# Designing a nanobody against a bacterial glutaredoxin

Target, a bacterial glutaredoxin: MTDKVIIYTSPGCPDCAAVKNWLKKNNIQYTEIDITANSNADEAYKKFGVRIAPITVIDDKFFYGTFKDQKPNLEKIFKKS

Starting nanobody, numbered sequentially along the chain: QVQLVESGGGLVQAGGSLRLSCAASGFLDNILRIAWYRQAPGKEREWVAAIPLDDGSIRYADSVKGRFTISRDNAKNTVYLQMNSLKPEDTAVYYCNVVQQKSPSLAIFYWGQGTQVTVSA

Computed backbone of the complex, before any changes:
Amino acid sequence: MTDKVIIYTSPGCPDCAAVKNWLKKNNIQYTEIDITANSNADEAYKKFGVRIAPITVIDDKFFYGTFKDQKPNLEKIFKKS
Amino acid sequence: QVQLVESGGGLVQAGGSLRLSCAASGFLDNILRIAWYRQAPGKEREWVAAIPLDDGSIRYADSVKGRFTISRDNAKNTVYLQMNSLKPEDTAVYYCNVVQQKSPSLAIFYWGQGTQVTVSA
């Protein structure tokens, strides 16, 4: 099975859009959670110790920070030879 | 990496208490968050309590507030869960979980093997 990918995003977030676009271009399915909705920011804080989007969660790992910072990690996971 | 070993589980009557321990070893730099989770038979693993280390604020699931206390002893690299006023609904395998930052934008979850807690009516 392919890894389950969850991305925490916020409205109007350019780095969130960039991560989602990268995932789409690479045919990676993901579930999106709006971190500004409900108690999702506190849920992220409880789960990850971070609460600022984008947060990209894959199995036992997560990436956070800008798309520029996340991209090398995304490539290691999904584009390894 | 990080290795986590839970202990302190067992059989206890409703209303009783248990103290769980989670001994951490290995490379323990840059821990972002410490937590306890539990999993009852036939159910998904659920979050119980957490300490995000950015500000050290403690969070509890509503079902355990006022009964459970998470704490840590940094000298022993050990995390505790004090469980008081136990109910049969608390029966589960309890897991220690930490989040470690591996690089500026990458973090990893580590899990222990779990310890069984059984609360009889």
């Amino acid at each position: 099975m392919t890894d389950k990918v969850i991305i925490y995003t916020s409205p109007g977030c350019p780095d969130c859009a960039a991560v989602k676009n990268w995932l789409k271009k690479n045919n990676i399915q993901y579930t999106e959670i709006d971190i500004t909705a409900n108690s999702n920011a506190d849920e992220a804080y409880k789960k990850f110790g971070v609460r600022i989007a984008p947060i990209t969660v894959i199995d036992d790992k997560f990436f956070y920070g800008t798309f520029k910072d996340q991209k090398p990690n995304l490539e290691k996971i999904f584009k390894k030879s | 990496q990080v290795q986590l070993v839970e202990s302190g589980g067992g059989l206890v009557q409703a209303g009783g208490s248990l103290r769980l321990s989670c001994a951490a070893s290995g490379f323990l730099d840059n821990i972002l968050r410490i937590a306890w989770y539990r999993q009852a038979p036939g159910k998904e693993r659920e979050w119980v309590a957490a300490i995000p280390l950015d500000d050290g604020s403690i969070r509890y699931a509503d079902s355990v507030k006022g009964r459970f206390t998470i704490s840590r002893d940094n000298a022993k690299n050990t995390v505790y869960l004090q469980m008081n006023s136990l109910k049969p609904e608390d029966t589960a395998v309890y897991y220690c979980n930490v989040v470690q930052q591996k690089s500026p934008s990458l973090a990893i979850f580590y899990w222990g093997q779990g310890t069984q807690v059984t609360v009889s009516a």

All structures and binding effects described here are computational predictions, not measurements.

## CDR1 and CDR3

Does L32->A, in CDR1, make the starting nanobody a better or a worse binder?

Prediction: A much worse binder. Binder L32 only brushes target F48, G49, V50, F62 and Y64, yet with alanine no reliable complex emerges. The larger side chain probably helps cover this mostly hydrophobic patch. The starting sequence remains the best design so far.

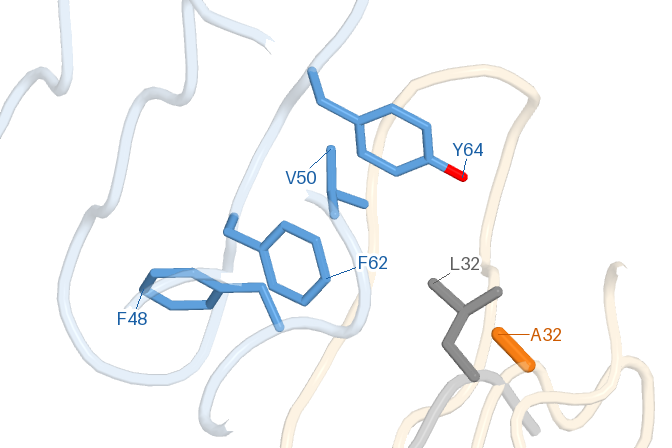
L32->A beside target F48, V50, F62 and Y64, with the old side chain gray, the new one orange and target residues blue. Throughout, dashed lines are the polar contacts of just the one model drawn; a bond that most other predictions lack is treated as absent in the text.

How do R33->G in CDR1 and S105->G in CDR3 together affect complex formation?

Prediction: It is strongly disfavoured. Binder R33 hydrogen-bonds to the backbone of target K47 and rests against K47 and G49, while binder S105 hydrogen-bonds to target Y64, D69 and N73. With both side chains gone, the binder has no dependable placement, and either loss could be responsible.

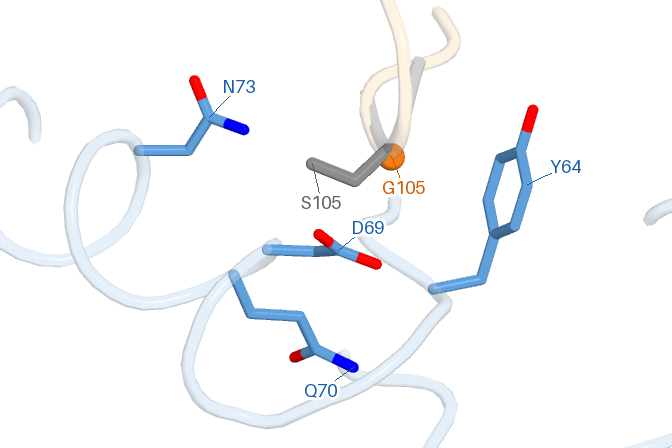
S105->G near target Y64, D69 and N73.

In which direction does A107->L, in CDR3, push binding?

Prediction: Sharply downward. Binder A107 lies against target F62, and their backbones hydrogen-bond like neighbouring strands. The leucine design finds no convincing fit, suggesting that a bulky side chain keeps the backbones apart.

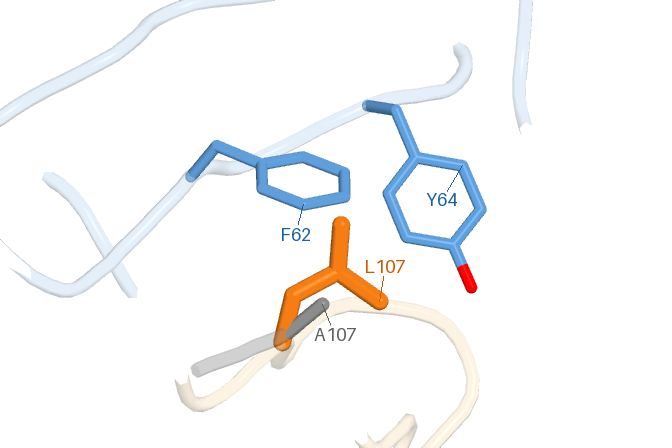
A107->L laid onto the earlier design's pose, beside target F62 and Y64.

Do A107->G and F109->H, both in CDR3, improve on the best design so far?

Prediction: No, they leave it roughly equal. Binder G107 keeps the backbone bond to target F62 but loses the packing. Binder H109 keeps the backbone bond and contact with target D60, giving up phenylalanine's contacts with F48, K61 and F62. The backbone pairing may matter more here than side-chain coverage. Neither replacement is kept.

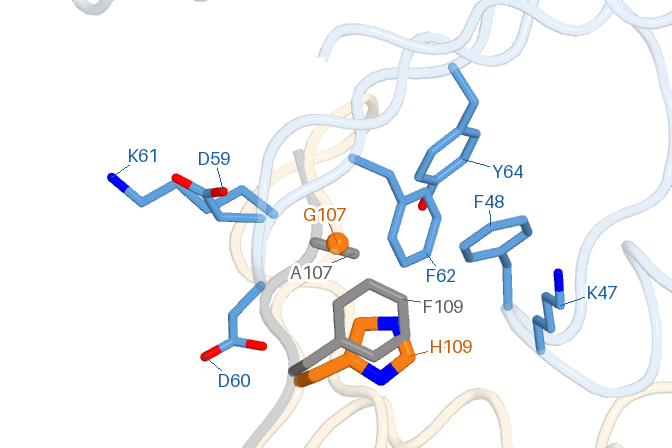
F109->H and A107->G with target F48, D60, K61 and F62.

## Around target K47 and F62

Is binding stronger or weaker with D54->N in CDR2 and V99->I in CDR3?

Prediction: Much weaker. Binder D54 sits against target Y45, and binder V99 against target F62. Although both replacements are conservative, the modelled complex becomes unreliable. Lost charge or added bulk could be the cause, but the contacts do not settle it.

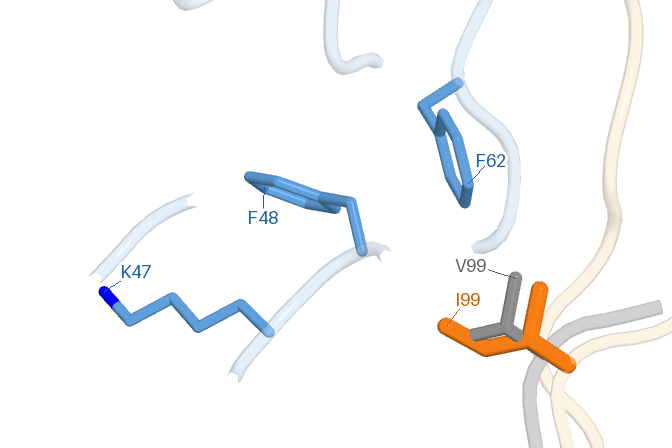
V99->I near target K47, F48 and F62.

Does R33->E give a better or a worse binder?

Prediction: A far worse binder. An acid might seem suited to target K46 and K47, but binder R33 bonds to the backbone of K47, presumably by donating a hydrogen bond to its carbonyl. Glutamate cannot do that, and no trustworthy binding arrangement appears.

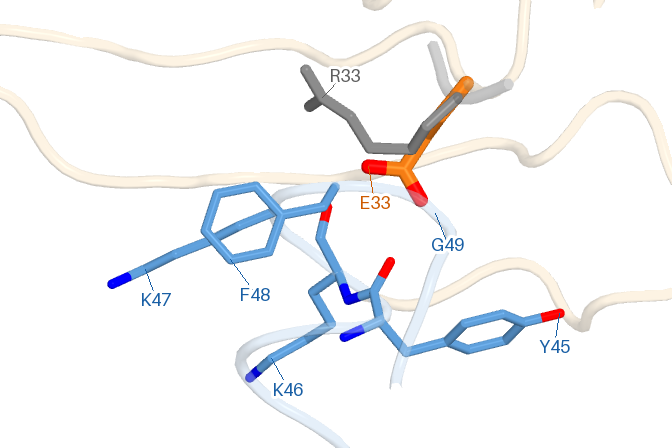
R33->E laid onto the earlier design's pose, near target K46, K47 and G49.

What does L106->I, in CDR3, do to complex formation?

Prediction: It is disfavoured. Binder L106 nestles against target K61 and F63. Isoleucine keeps F63 and reaches N73 but loses K61. Branching close to the backbone may make it a poorer shape for this surface.

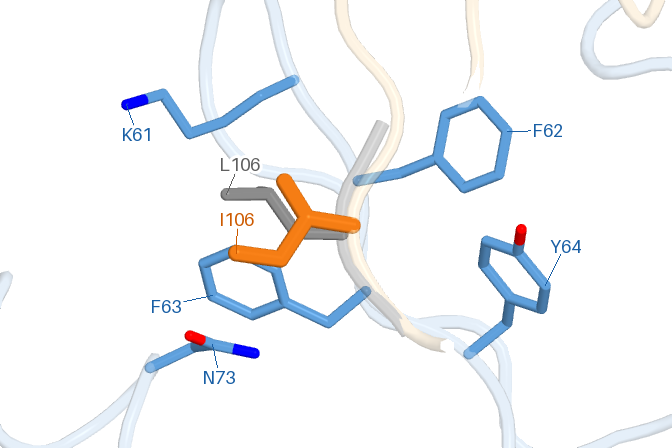
L106->I with target K61, F63 and N73.

Which way do R33->Y and the CDR3 replacement P104->R move binding?

Prediction: Steeply downward, with no well-defined complex. Tyrosine may be unable to reproduce the bond from binder R33 to the target's K47 backbone. Binder P104 only grazes target Y64, but its ring could help shape the loop. The two effects cannot be separated.

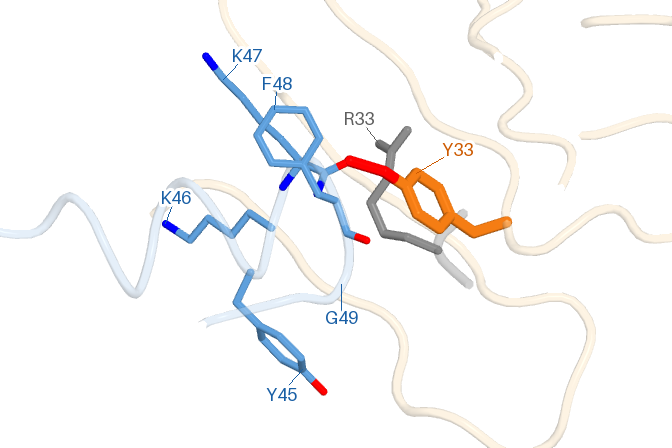
R33->Y near target K46, K47 and G49.

Is R33->Y combined with S105->Y an improvement on the best design so far?

Prediction: No, a large step backward. The binder loses both the arginine beside target K47 and the serine beside D69 and N73, and its position becomes uncertain. Since every design lacking R33 has fared badly, this says little about a ring at binder position 105.

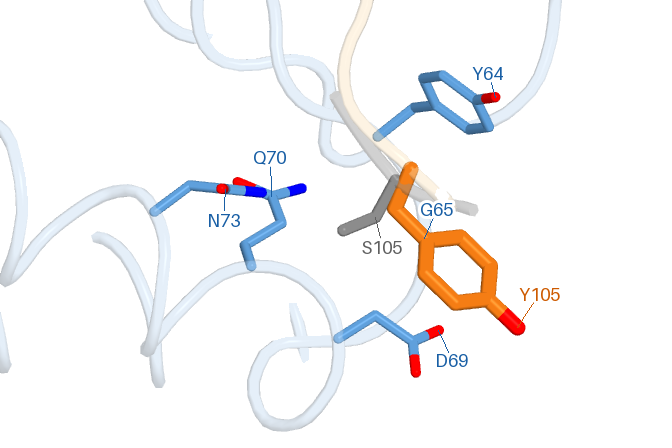
S105->Y near target Y64, G65, D69 and N73.

Do R33->S and the CDR3 replacement I108->F make binding stronger or weaker?

Prediction: Far weaker, again without a credible fit. Serine is probably too short to reach the target's K47 backbone. Binder I108 makes only glancing contact with target D60 and K61, and the effect of phenylalanine there is not isolated.

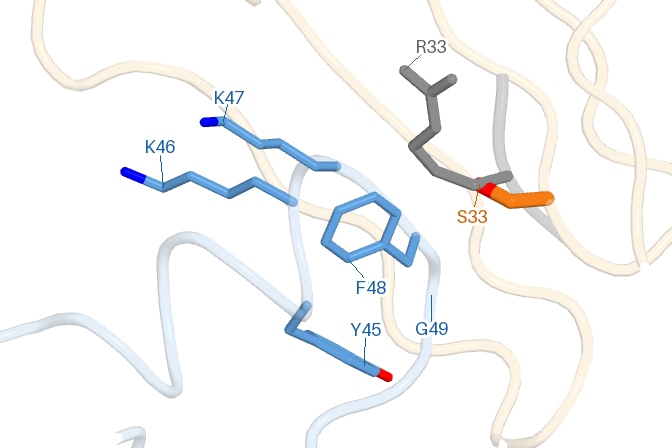
R33->S near target K46, K47 and G49.

## The surfaces at target Y45 and Y64

Do D54->E and F109->Y make a better or a worse binder?

Prediction: A worse binder. Binder E54 stays against target Y45, adding a hydrogen bond to it and a salt bridge with R51. Binder Y109 retains target F48, D60 and F62 but loses K61. The contacts do not readily explain the decline, a reminder that new polar bonds guarantee nothing.

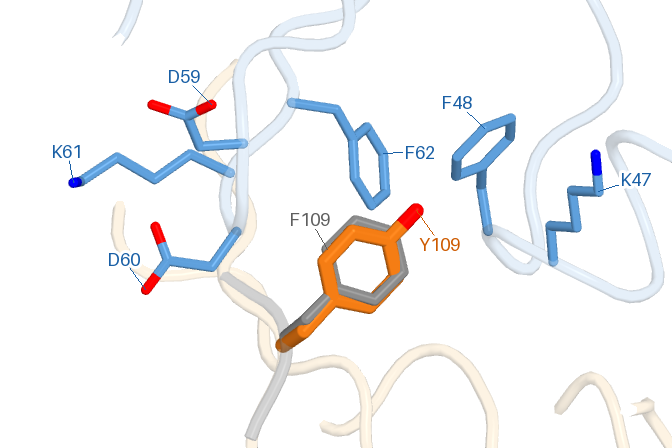
F109->Y with target F48, D60, K61 and F62.

How does L32->M affect complex formation?

Prediction: It is favoured. Where leucine only skimmed the surface, binder M32 settles against target F62 and Y64. Together with the alanine result, this suggests that the aromatic patch rewards a long, flexible hydrophobic side chain. This becomes the best design so far, and M32 is carried forward.

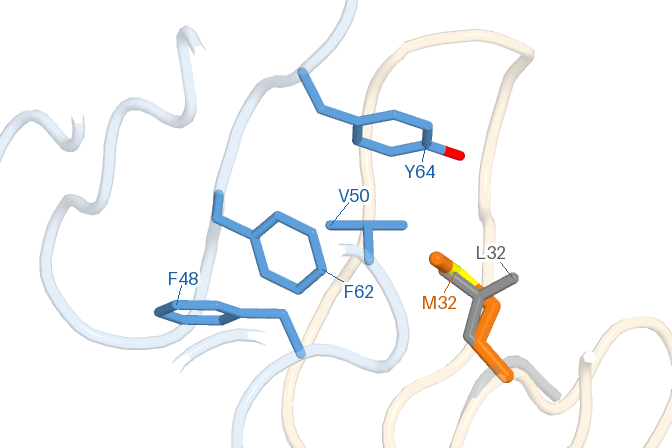
L32->M with target F48, V50, F62 and Y64.

In which direction does D55->E, in CDR2, push binding?

Prediction: Sharply downward. In the M32 design, binder D55 lies against target Y45, hydrogen-bonds to it through side chain and backbone, and forms a salt bridge with R51. Glutamate holds no steady target contact, and binder R33 loses touch with target G49. The longer acid seems not to fit the loop as it stands.

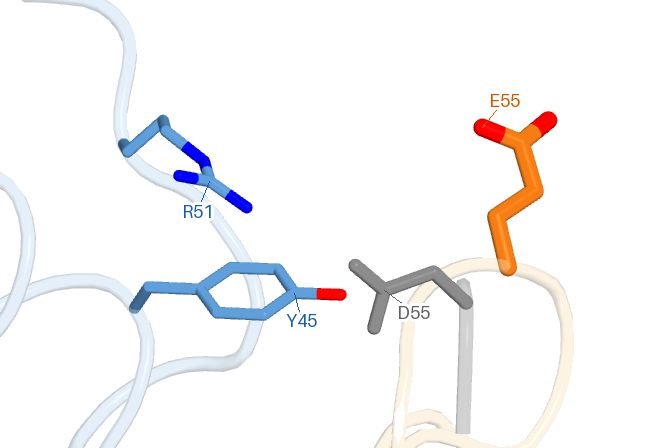
D55->E near target Y45 and R51.

Do P52->G and R59->H, both in CDR2, improve on the best design so far?

Prediction: No, they are a major step backward, leaving no reliable complex. Binder P52 rests on target Y45, while binder R59 contacts Y45 and K46 and forms a salt bridge with D42. Glycine may loosen the loop, and the shorter, mostly neutral histidine probably loses the bridge. Either could account for the result.

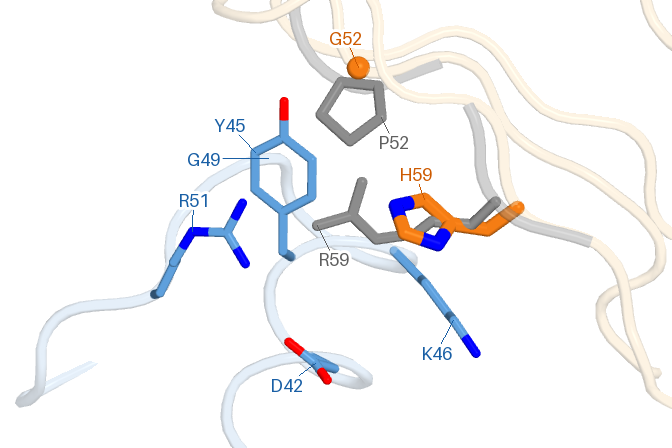
R59->H and P52->G near target D42, Y45, K46 and R51.

Is binding stronger or weaker with A107->E?

Prediction: Much weaker, and the binder cannot be placed with confidence. Glutamate brings bulk and charge to where binder A107 meets target F62. With glycine tolerated and leucine not, limited room is the simplest explanation.

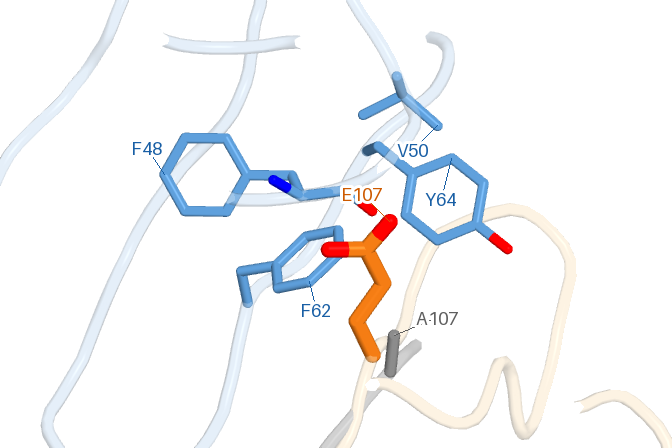
A107->E laid onto the earlier design's pose, near target F48, V50, F62 and Y64.

Do A107->L and F109->P give a better or a worse binder?

Prediction: A far worse binder, with no convincing arrangement on the target. Leucine at binder position 107 was already damaging alone. Proline also lacks the backbone NH that binder F109 may use to bond with target D60, so both ends of the strand pairing could suffer.

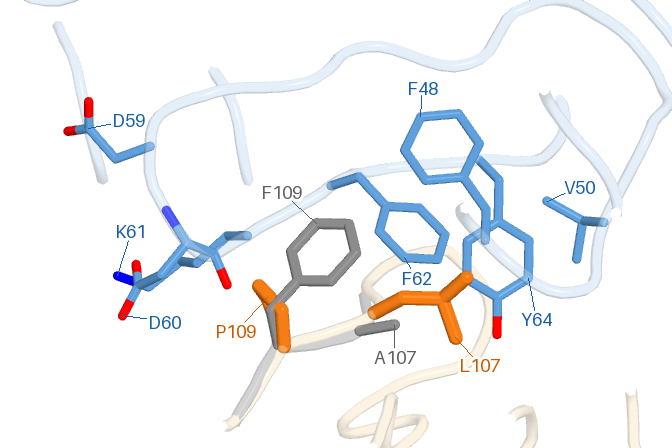
F109->P and A107->L laid onto the earlier design's pose, near target F48, D60 and F62.

## CDR2 and the tip of CDR3

What do P52->F and D55->E together do to complex formation?

Prediction: It is favoured. Binder F52 keeps proline's contact with target Y45 and extends to K46. Binder E55 now hydrogen-bonds to target Y45 and forms a salt bridge with R51. Binder D54 also gains a hydrogen bond to Y45, while binder R59 loses contact with K46.

Because D55->E alone was harmful, F52 makes the difference, perhaps by seating the loop so that the longer acid fits. Whether E55 adds anything over aspartate beside F52 is untested. Both replacements join M32 in the best design so far.

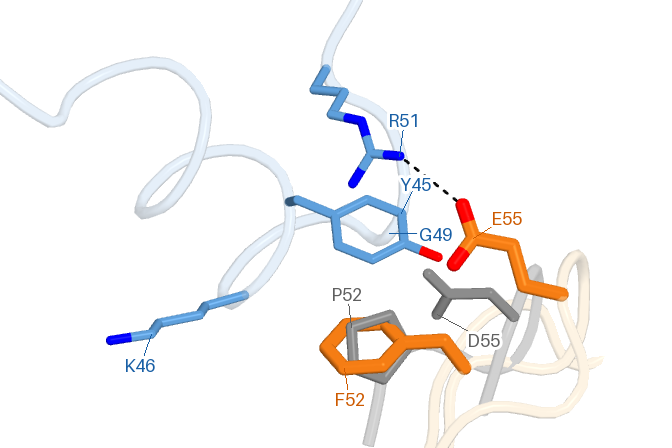
D55->E and P52->F with target Y45, K46, G49 and R51.

Which way do F52->E and S57->M, both in CDR2, move binding?

Prediction: Steeply downward, and the modelled fit becomes doubtful. Glutamate removes the ring lying against target Y45 and K46 and adds an acid near binder D54 and E55. Methionine also enlarges binder position 57, where serine scarcely meets Y45, so the blame cannot be assigned to either.

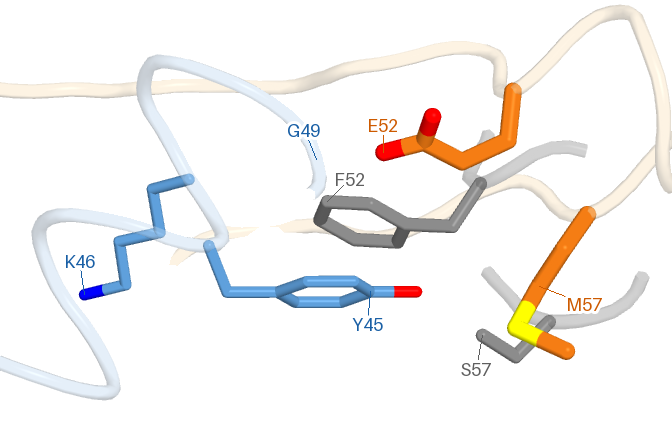
F52->E and S57->M near target Y45, K46 and G49.

Are S105->W and L106->M an improvement on the best design so far?

Prediction: Yes, an improvement. Binder W105 keeps the backbone bond to target Y64, spreads across Y64, G65 and D69, and hydrogen-bonds to D69. Serine's bond to target N73 is lost, but the backbone of binder P104 gains one. Binder M106 reaches target N73 while keeping F63 and, unlike isoleucine, K61. Broader coverage probably explains the gain, though neither replacement is tested alone. Both are kept.

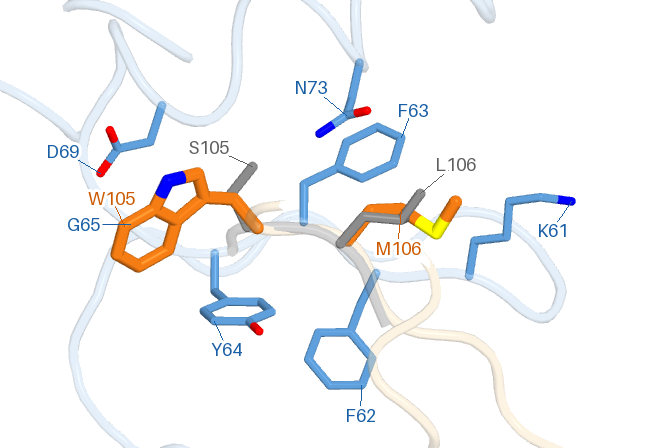
S105->W and L106->M with target K61, F63, Y64, G65, D69 and N73.

## The whole interface

The best design overall carries L32->M, P52->F, D55->E, S105->W and L106->M. It has a confidently modelled interface and is predicted to bind far better than the starting nanobody.

Its sequence is: QVQLVESGGGLVQAGGSLRLSCAASGFLDNIMRIAWYRQAPGKEREWVAAIFLDEGSIRYADSVKGRFTISRDNAKNTVYLQMNSLKPEDTAVYYCNVVQQKSPWMAIFYWGQGTQVTVSA

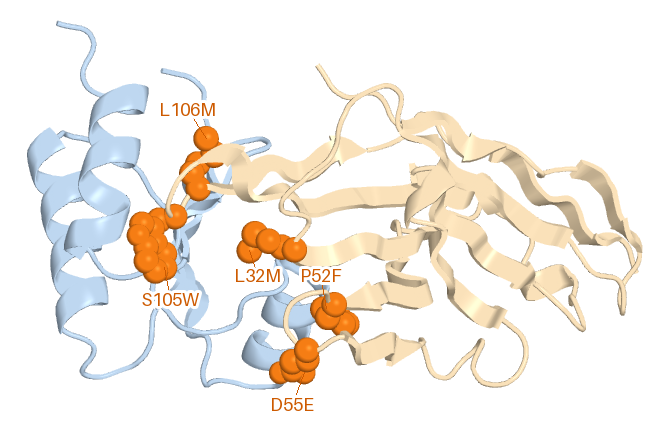
The final complex, with the target pale blue, the binder pale orange and side chains that differ from the start as orange spheres.

The predictions favor a CDR3 that pairs its backbone with the target, through binder 105, 107 and 109 against target Y64, F62 and D60. Binder position 107 should stay small, while 109 can hold phenylalanine or, alongside G107, histidine. They also favor methionine at binder 32 against target F62 and Y64, and W105 with M106 over the surface running from target K61 to N73.

Around target Y45, the predictions favor an aromatic ring at binder 52, with acids at 54 and 55 meeting Y45 and R51. Binder R33 is best retained for its bonds to the target's K46 and K47 backbone. Binder R59, which bridges to target D42, and V99, against target F62, are prudent to keep, though neither is tested alone.

The changes to avoid, by these predictions, are replacing R33, shrinking position 32 to alanine, adding bulk at 107, using isoleucine at 106, and lengthening the acid at 55 while proline remains at 52.